# Shaping an antibody against an FMN-binding domain protein

The target is an FMN-binding domain protein from the Terrabacteria group, possibly a single domain of it. Its site spans two helical stretches, a loop carrying an acid and a lysine, and neighboring strand residues. The binder is an antibody Fv, numbered sequentially along each chain. All structures and binding effects here are inferred by computation, not observed.

Target sequence: MQVQITVSGGSISTVTAIKYPNETNQSQTISAQVIPTYEQEAVSAQSADIKLVSGATETYTGFTGSLQDAINQAEQGGS

Starting antibody: VH: EVQLVESGGGLVQPGGSLRLSCVASGFTFSDYQMNWVRQAPGKGLEWLSYISGNGGFIYYADSVKGRFTISRDNAKNSMYLQMNSLRAEDTAVYYCVRKDGGFRSGSGGYGLGSWGQGTLVTVSS VL: DIVMTQSPLSLPVTPGEPASISCRSSQSFLNLPPTFLDWYLQKPGQSPQLLIYLVSKRASGVPDRFSGSGSGTDFTLKISRVEAEDVGVYYCMQRHGNPTFGQGTRLEIK

At the start, heavy-chain Phe103 rests among target Val7, Ile12, Gln46, Ala74 and Glu75. Heavy-chain Lys99 and light-chain Arg95 form salt bridges with target Asp49, while heavy-chain Tyr50 and Tyr59 hydrogen-bond to target Glu41. Each candidate is built on the running best and compared with it.

## The rim around target Glu75

What does heavy-chain Ser107→Gly / light-chain Leu32→Tyr do? Predicted affinity is lower. Gly107 gains a backbone hydrogen bond to target Glu75, and Tyr32 touches target Thr61 as leucine did. However, light-chain His96 loses its hydrogen bond to target Tyr60 and light-chain Asn98 stops packing against target Lys51, which may outweigh the gain.

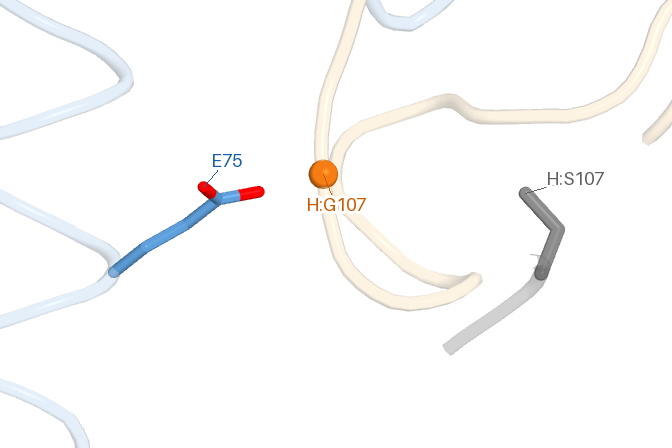
Heavy-chain Ser107→Gly near target Glu75, with the old binder laid onto the new pose, the old side chain gray, the new residue orange and the target blue. The close-ups each come from a single predicted structure, whose polar contacts are dashed; the text goes by what most predictions agree on, which may be fewer bonds.

How does heavy-chain Gln33→Asn / Ser107→Gly / light-chain Gly97→Ala fare? It is inferior by the score. Asn33 makes a new hydrogen bond to the backbone of target Ala45, and the Gly107 backbone bonds to target Gln68 and Glu75. Ala97, like glycine, only grazes the target. The same His96 and Asn98 contacts disappear, suggesting another costly trade.

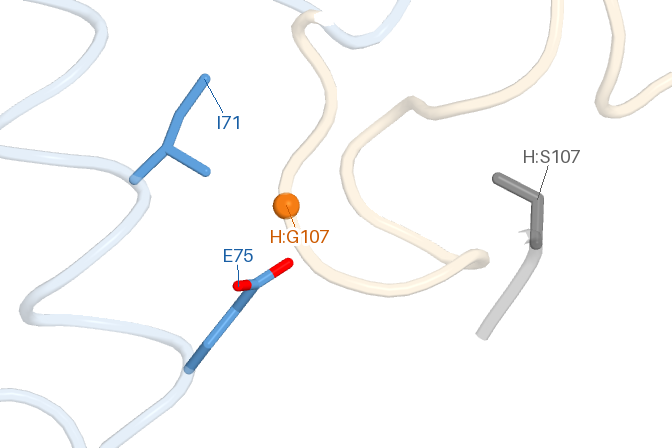
Heavy-chain Ser107→Gly beside target Ile71 and Glu75, with the old binder laid onto the new pose.

## The central loop and its flanks

Is there room for light-chain Phe36→Tyr / Gly97→Phe / Asn98→Leu? Predicted affinity is far lower, and no reliable pose emerges. Phe36 lay against target Ala48 and Asp49, and Asn98 hydrogen-bonded to target Lys51. Leucine's side chain cannot make that bond, and the added bulk may crowd the loop.

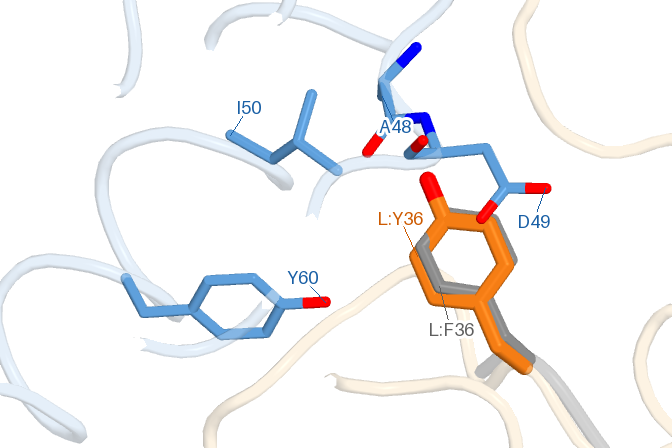
Light-chain Phe36→Tyr laid onto the earlier pose, near target Ala48, Asp49, Ile50 and Tyr60.

What about heavy-chain Ser52→Leu / Arg104→Tyr / light-chain Phe36→Leu? The set is computed to be strongly unfavorable, with no dependable placement. It alters a slight contact with target Ser44, the arginine bonded to the backbone of target Ala74, and the ring over target Asp49. Any of these could be responsible.

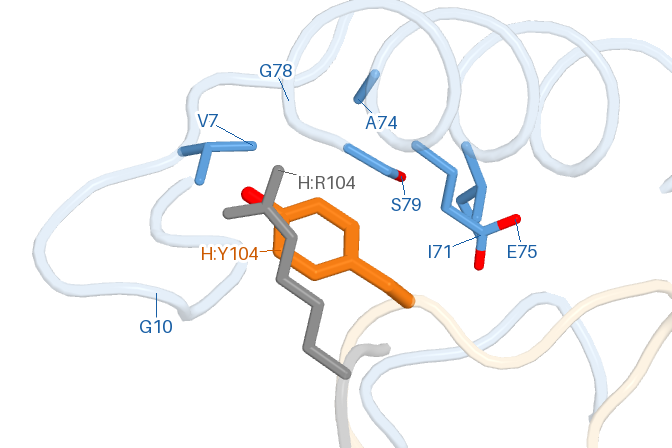
Heavy-chain Arg104→Tyr near target Val7, Gly10, Ala74 and Glu75.

Where does heavy-chain Tyr50→Ser / Gly102→Arg / light-chain Gly97→Ala lead? To much lower predicted affinity and an uncertain pose. Serine is probably too short to replace Tyr50's hydrogen bond to target Glu41. Arg102 also puts a long cation where glycine skimmed target Ala45, Gln46 and Ser47.

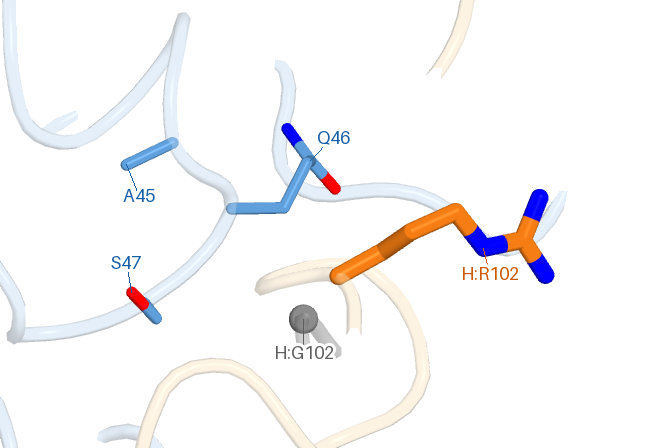
Heavy-chain Gly102→Arg laid onto the earlier pose, beside target Ala45, Gln46 and Ser47.

## The helix end at target Ser44

How does heavy-chain Gly53→Leu / Gly56→Asp / Arg104→Gly compare? It is computed to be unfavorable. Leu53 gains packing against target Ala45 and Gln46, while Asp56 merely brushes target Ser44. Position 104 trades its bond to target Ala74 for a backbone bond to target Glu75, and light-chain Asn98 loses packing with target Lys51. Removing the arginine may also leave the loop too flexible.

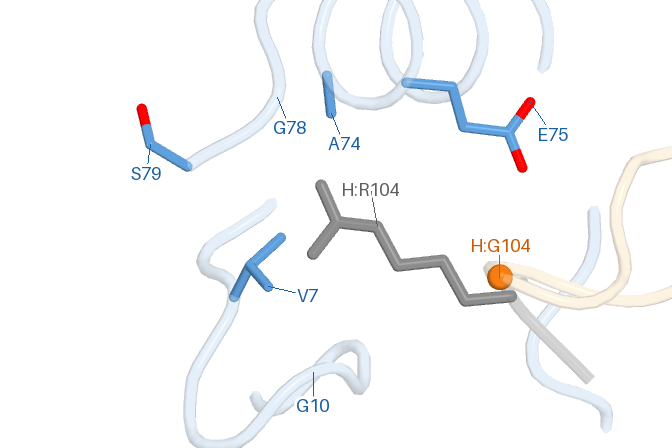
Heavy-chain Arg104→Gly near target Gly10, Ala74 and Glu75.

What follows from heavy-chain Asn54→Arg / Asp100→Gln? The pair is far inferior by the score, and its pose cannot be trusted. Asn54 had only a glancing contact with target Ser44, and Asp100 had no steady one, so lost contacts do not explain the result.

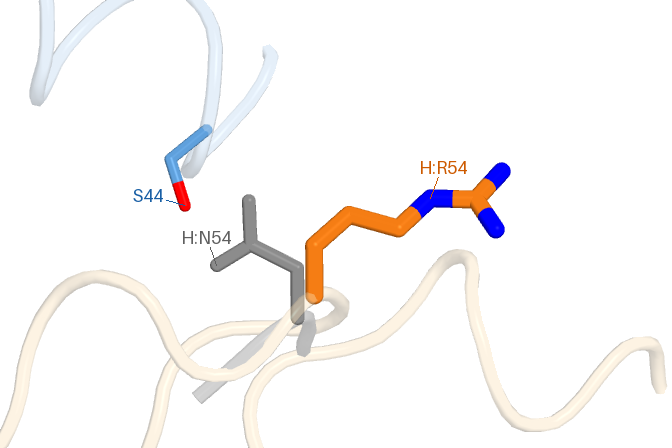
Heavy-chain Asn54→Arg beside target Ser44.

And heavy-chain Gln33→Asn / Gly53→Leu / Asn54→Asp? Predicted affinity is higher, and this becomes the running best. Asn33 hydrogen-bonds to the backbone of target Ala45, Leu53 covers target Ala45 and Gln46, and Asp54 hydrogen-bonds to target Ser44, whose hydroxyl suits a carboxylate. All three positions previously had little or no contact. Together they seem to enclose the helix end, outweighing some packing lost elsewhere. Asn33 and Leu53 each appeared in a losing candidate, so a change cannot be judged apart from its companions.

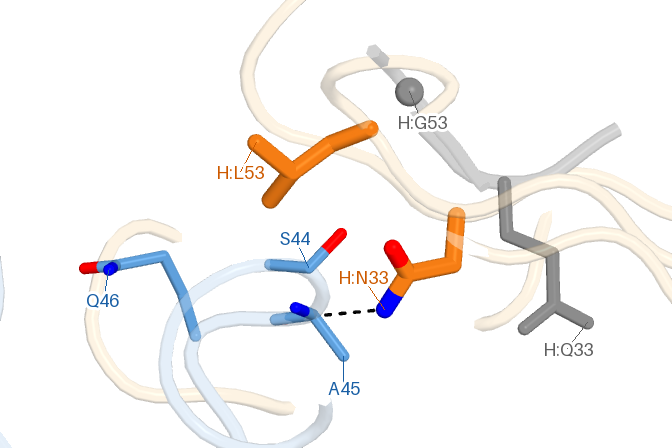
Heavy-chain Gly53→Leu and Gln33→Asn beside target Ser44, Ala45 and Gln46.

## The aromatic contacts and the helix at target Thr61

What happens with heavy-chain Tyr59→Arg / Phe103→Tyr / light-chain Phe36→Trp? The candidate is inferior by the score. Arg59 replaces a hydrogen bond and packing at target Glu41 with a salt bridge, Tyr103 keeps phenylalanine's contacts, and Trp36 hydrogen-bonds to target Tyr60. These look reasonable, but light-chain Leu30 leaves target Thr57 and Thr61, and heavy-chain Arg104 leaves target Ser11. The new polar contacts may not repay the lost packing.

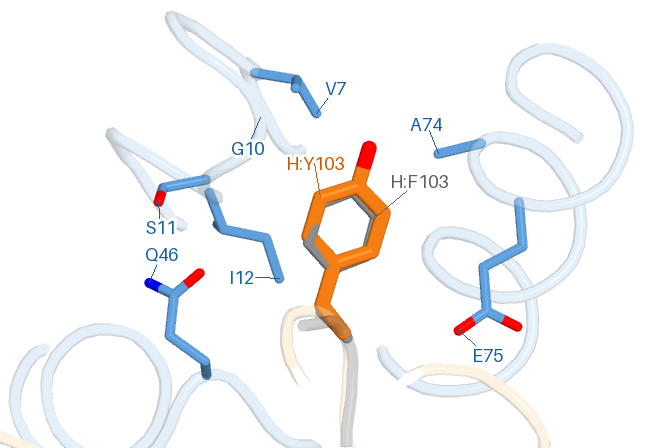
Heavy-chain Phe103→Tyr among target Val7, Ile12, Gln46, Ala74 and Glu75.

How about heavy-chain Asp54→Gly / light-chain Pro33→Asn? Predicted affinity is lower. Glycine gives up both the hydrogen bond and the packing at target Ser44, a plausible cause. Asn33 on the light chain only skims target Thr64 and Gly65, while its neighbors gain some contacts and lose others.

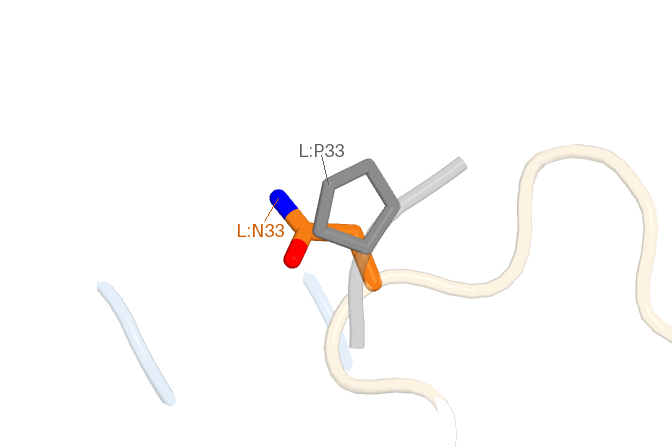
Light-chain Pro33→Asn, with no target residue near enough to be drawn.

What comes of heavy-chain Asn33→Met / Asp54→Gly / light-chain Gly97→Glu? It is computed to be highly unfavorable, with no convincing pose. The side chains that hydrogen-bonded to target Ala45 and Ser44 are both gone. Glu97 also brings bulk and charge where glycine just reached target Lys51 and Leu52.

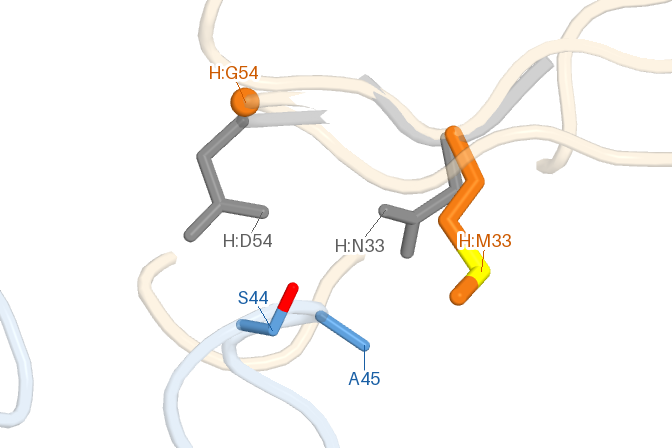
Heavy-chain Asn33→Met and Asp54→Gly laid onto the earlier pose, near target Ser44 and Ala45.

What is the effect of heavy-chain Gly102→Glu / light-chain Leu32→Tyr / Pro33→Gln? It is superior by the score and is carried forward. Tyr32 spreads across target Thr57, Tyr60 and Thr61, where leucine reached only Thr61. Light-chain Gln33 makes a backbone-to-backbone hydrogen bond with target Gly65, perhaps helped by the removal of proline, which is rigid and lacks an amide hydrogen. Glu102 hardly contacts the target, but neighboring Phe103 now reaches target Ile71 and Ala74. Tyr32 made no such gain in the first candidate, so its surroundings probably matter.

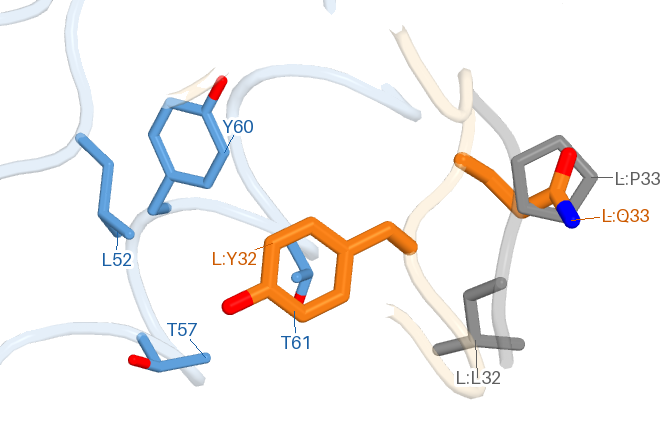
Light-chain Leu32→Tyr and Pro33→Gln near target Leu52, Thr57, Tyr60 and Thr61.

## The pocket by target Ile12 and the charge at target Asp49

How does heavy-chain Phe103→Leu / light-chain Phe36→Leu perform? Predicted affinity is much lower. Leu36 still meets target Asp49, but Leu103 keeps only target Ser11, losing the rest of the pocket and the backbone bond to target Gln46. That points to position 103, where leucine seems too small to replace a broad, flat ring.

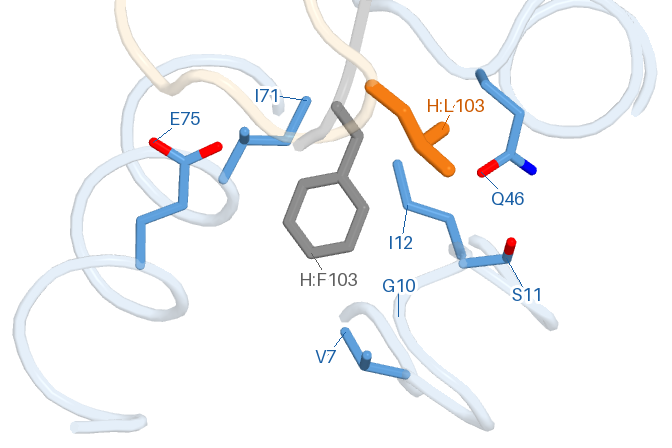
Heavy-chain Phe103→Leu among target Val7, Ser11, Ile12, Gln46 and Ile71.

What does heavy-chain Ser105→Arg / light-chain Arg95→Lys bring? The pair is computed to be favorable and becomes the running best. Arg105 is long enough to hydrogen-bond to target Ser11, where serine had no steady contact. Lys95 preserves the salt bridge to target Asp49 and adds packing against it. Either change, or both, could account for the gain.

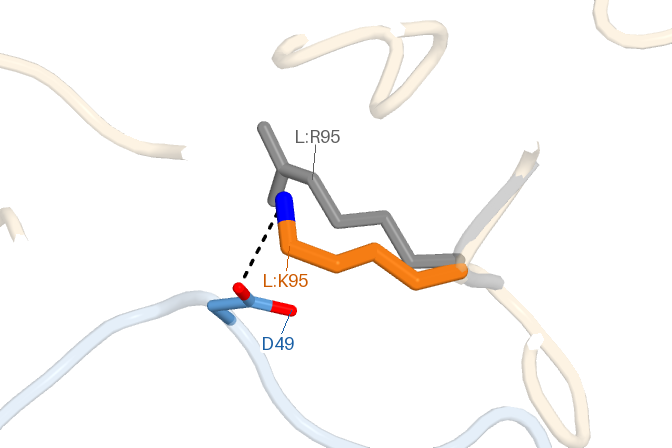
Light-chain Arg95→Lys beside target Asp49.

How does the site take heavy-chain Phe57→Leu / Phe103→Trp / Arg104→Lys? The candidate is markedly inferior by the score. Trp103 hydrogen-bonds to the backbone of target Gly10 but loses target Ser11, Ile12 and Gln46, suggesting that the larger ring sits differently. Lys104 loses the bonds to target Ala74 and Glu75, Leu57 no longer reaches target Gln40, and heavy-chain Asp54 lets go of target Ser44. Chemically similar replacements can still disturb a close fit.

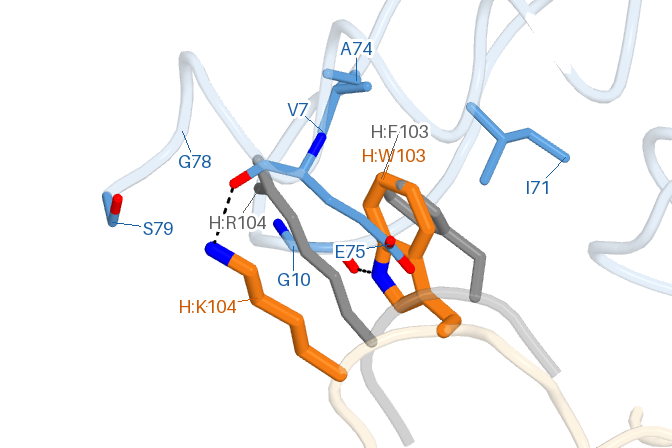
Heavy-chain Phe103→Trp and Arg104→Lys near target Val7, Gly10, Ile71, Ala74 and Glu75.

What of heavy-chain Leu53→Phe / Phe103→Val / light-chain Gly97→Trp? Predicted affinity is far lower, and the pose is unresolved. Valine probably underfills the pocket, while the new rings may crowd target Ala45 and Gln46 on one side and target Lys51 and Leu52 on the other.

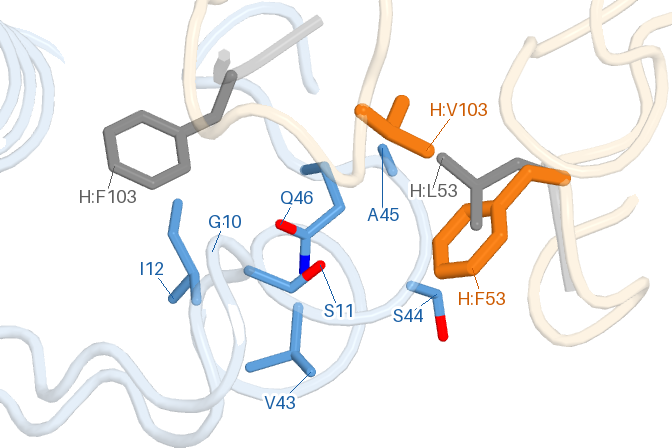
Heavy-chain Phe103→Val and Leu53→Phe laid onto the earlier pose, near target Ile12, Ala45 and Gln46.

How does heavy-chain Asn33→Glu / light-chain Gly97→Glu turn out? It is computed to be very unfavorable, without a credible pose. Glutamate cannot donate a hydrogen bond to the backbone of target Ala45 as asparagine can, and it may be repelled by target Asp49. Glu97 again fills a spot where glycine made only slight contact.

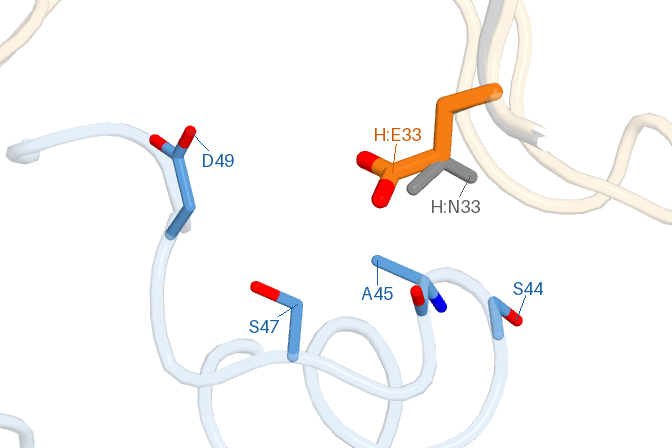
Heavy-chain Asn33→Glu laid onto the earlier pose, near target Ser44, Ala45, Ser47 and Asp49.

## The whole interface

The best design overall carries heavy-chain Gln33→Asn / Gly53→Leu / Asn54→Asp / Gly102→Glu / Ser105→Arg and light-chain Leu32→Tyr / Pro33→Gln / Arg95→Lys. Its predicted affinity is far higher than the starting antibody's, and its interface is modelled with confidence.

Final antibody: VH: EVQLVESGGGLVQPGGSLRLSCVASGFTFSDYNMNWVRQAPGKGLEWLSYISLDGGFIYYADSVKGRFTISRDNAKNSMYLQMNSLRAEDTAVYYCVRKDGEFRRGSGGYGLGSWGQGTLVTVSS VL: DIVMTQSPLSLPVTPGEPASISCRSSQSFLNYQPTFLDWYLQKPGQSPQLLIYLVSKRASGVPDRFSGSGSGTDFTLKISRVEAEDVGVYYCMQKHGNPTFGQGTRLEIK

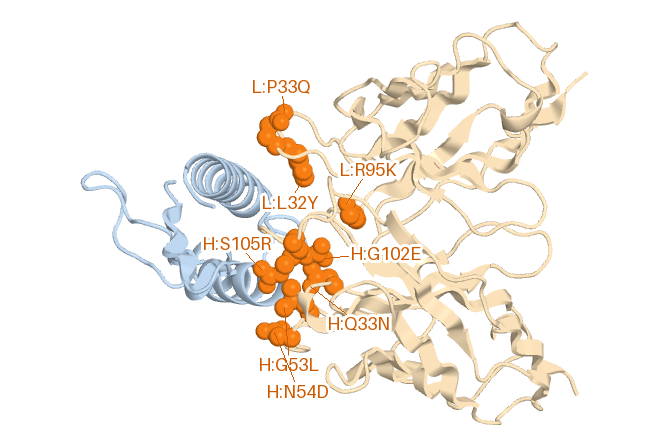
The final complex, with the target pale blue, the binder pale orange and side chains that differ from the start as orange spheres.

Because the changes came in groups, each position's preference is an inference. The predictions favor phenylalanine at heavy-chain 103, filling the pocket of target Val7, Ile12, Ile71 and Ala74, followed by arginines at 104 and 105 that bond to the pocket's edge. They favor positive charges on target Asp49, from heavy-chain Lys99 and light-chain Lys95, with light-chain Phe36 alongside.

Around target Ser44 to Gln46, the favored arrangement is short polar side chains, heavy-chain Asn33 and Asp54, with hydrophobic Leu53. Heavy-chain Phe57 and Tyr59 cover target Glu41. The other helix suits light-chain Tyr32 and a backbone bond from light-chain Gln33, while light-chain His96 and Asn98 hold target Leu52, Tyr60 and Lys51.

The predictions argue against shrinking or enlarging heavy-chain Phe103, removing the hydrogen bonds to target Ser44 and Ala45, and replacing heavy-chain Arg104 or light-chain Phe36. They also favor leaving light-chain Gly97 alone, since every candidate that added a side chain there fared worse.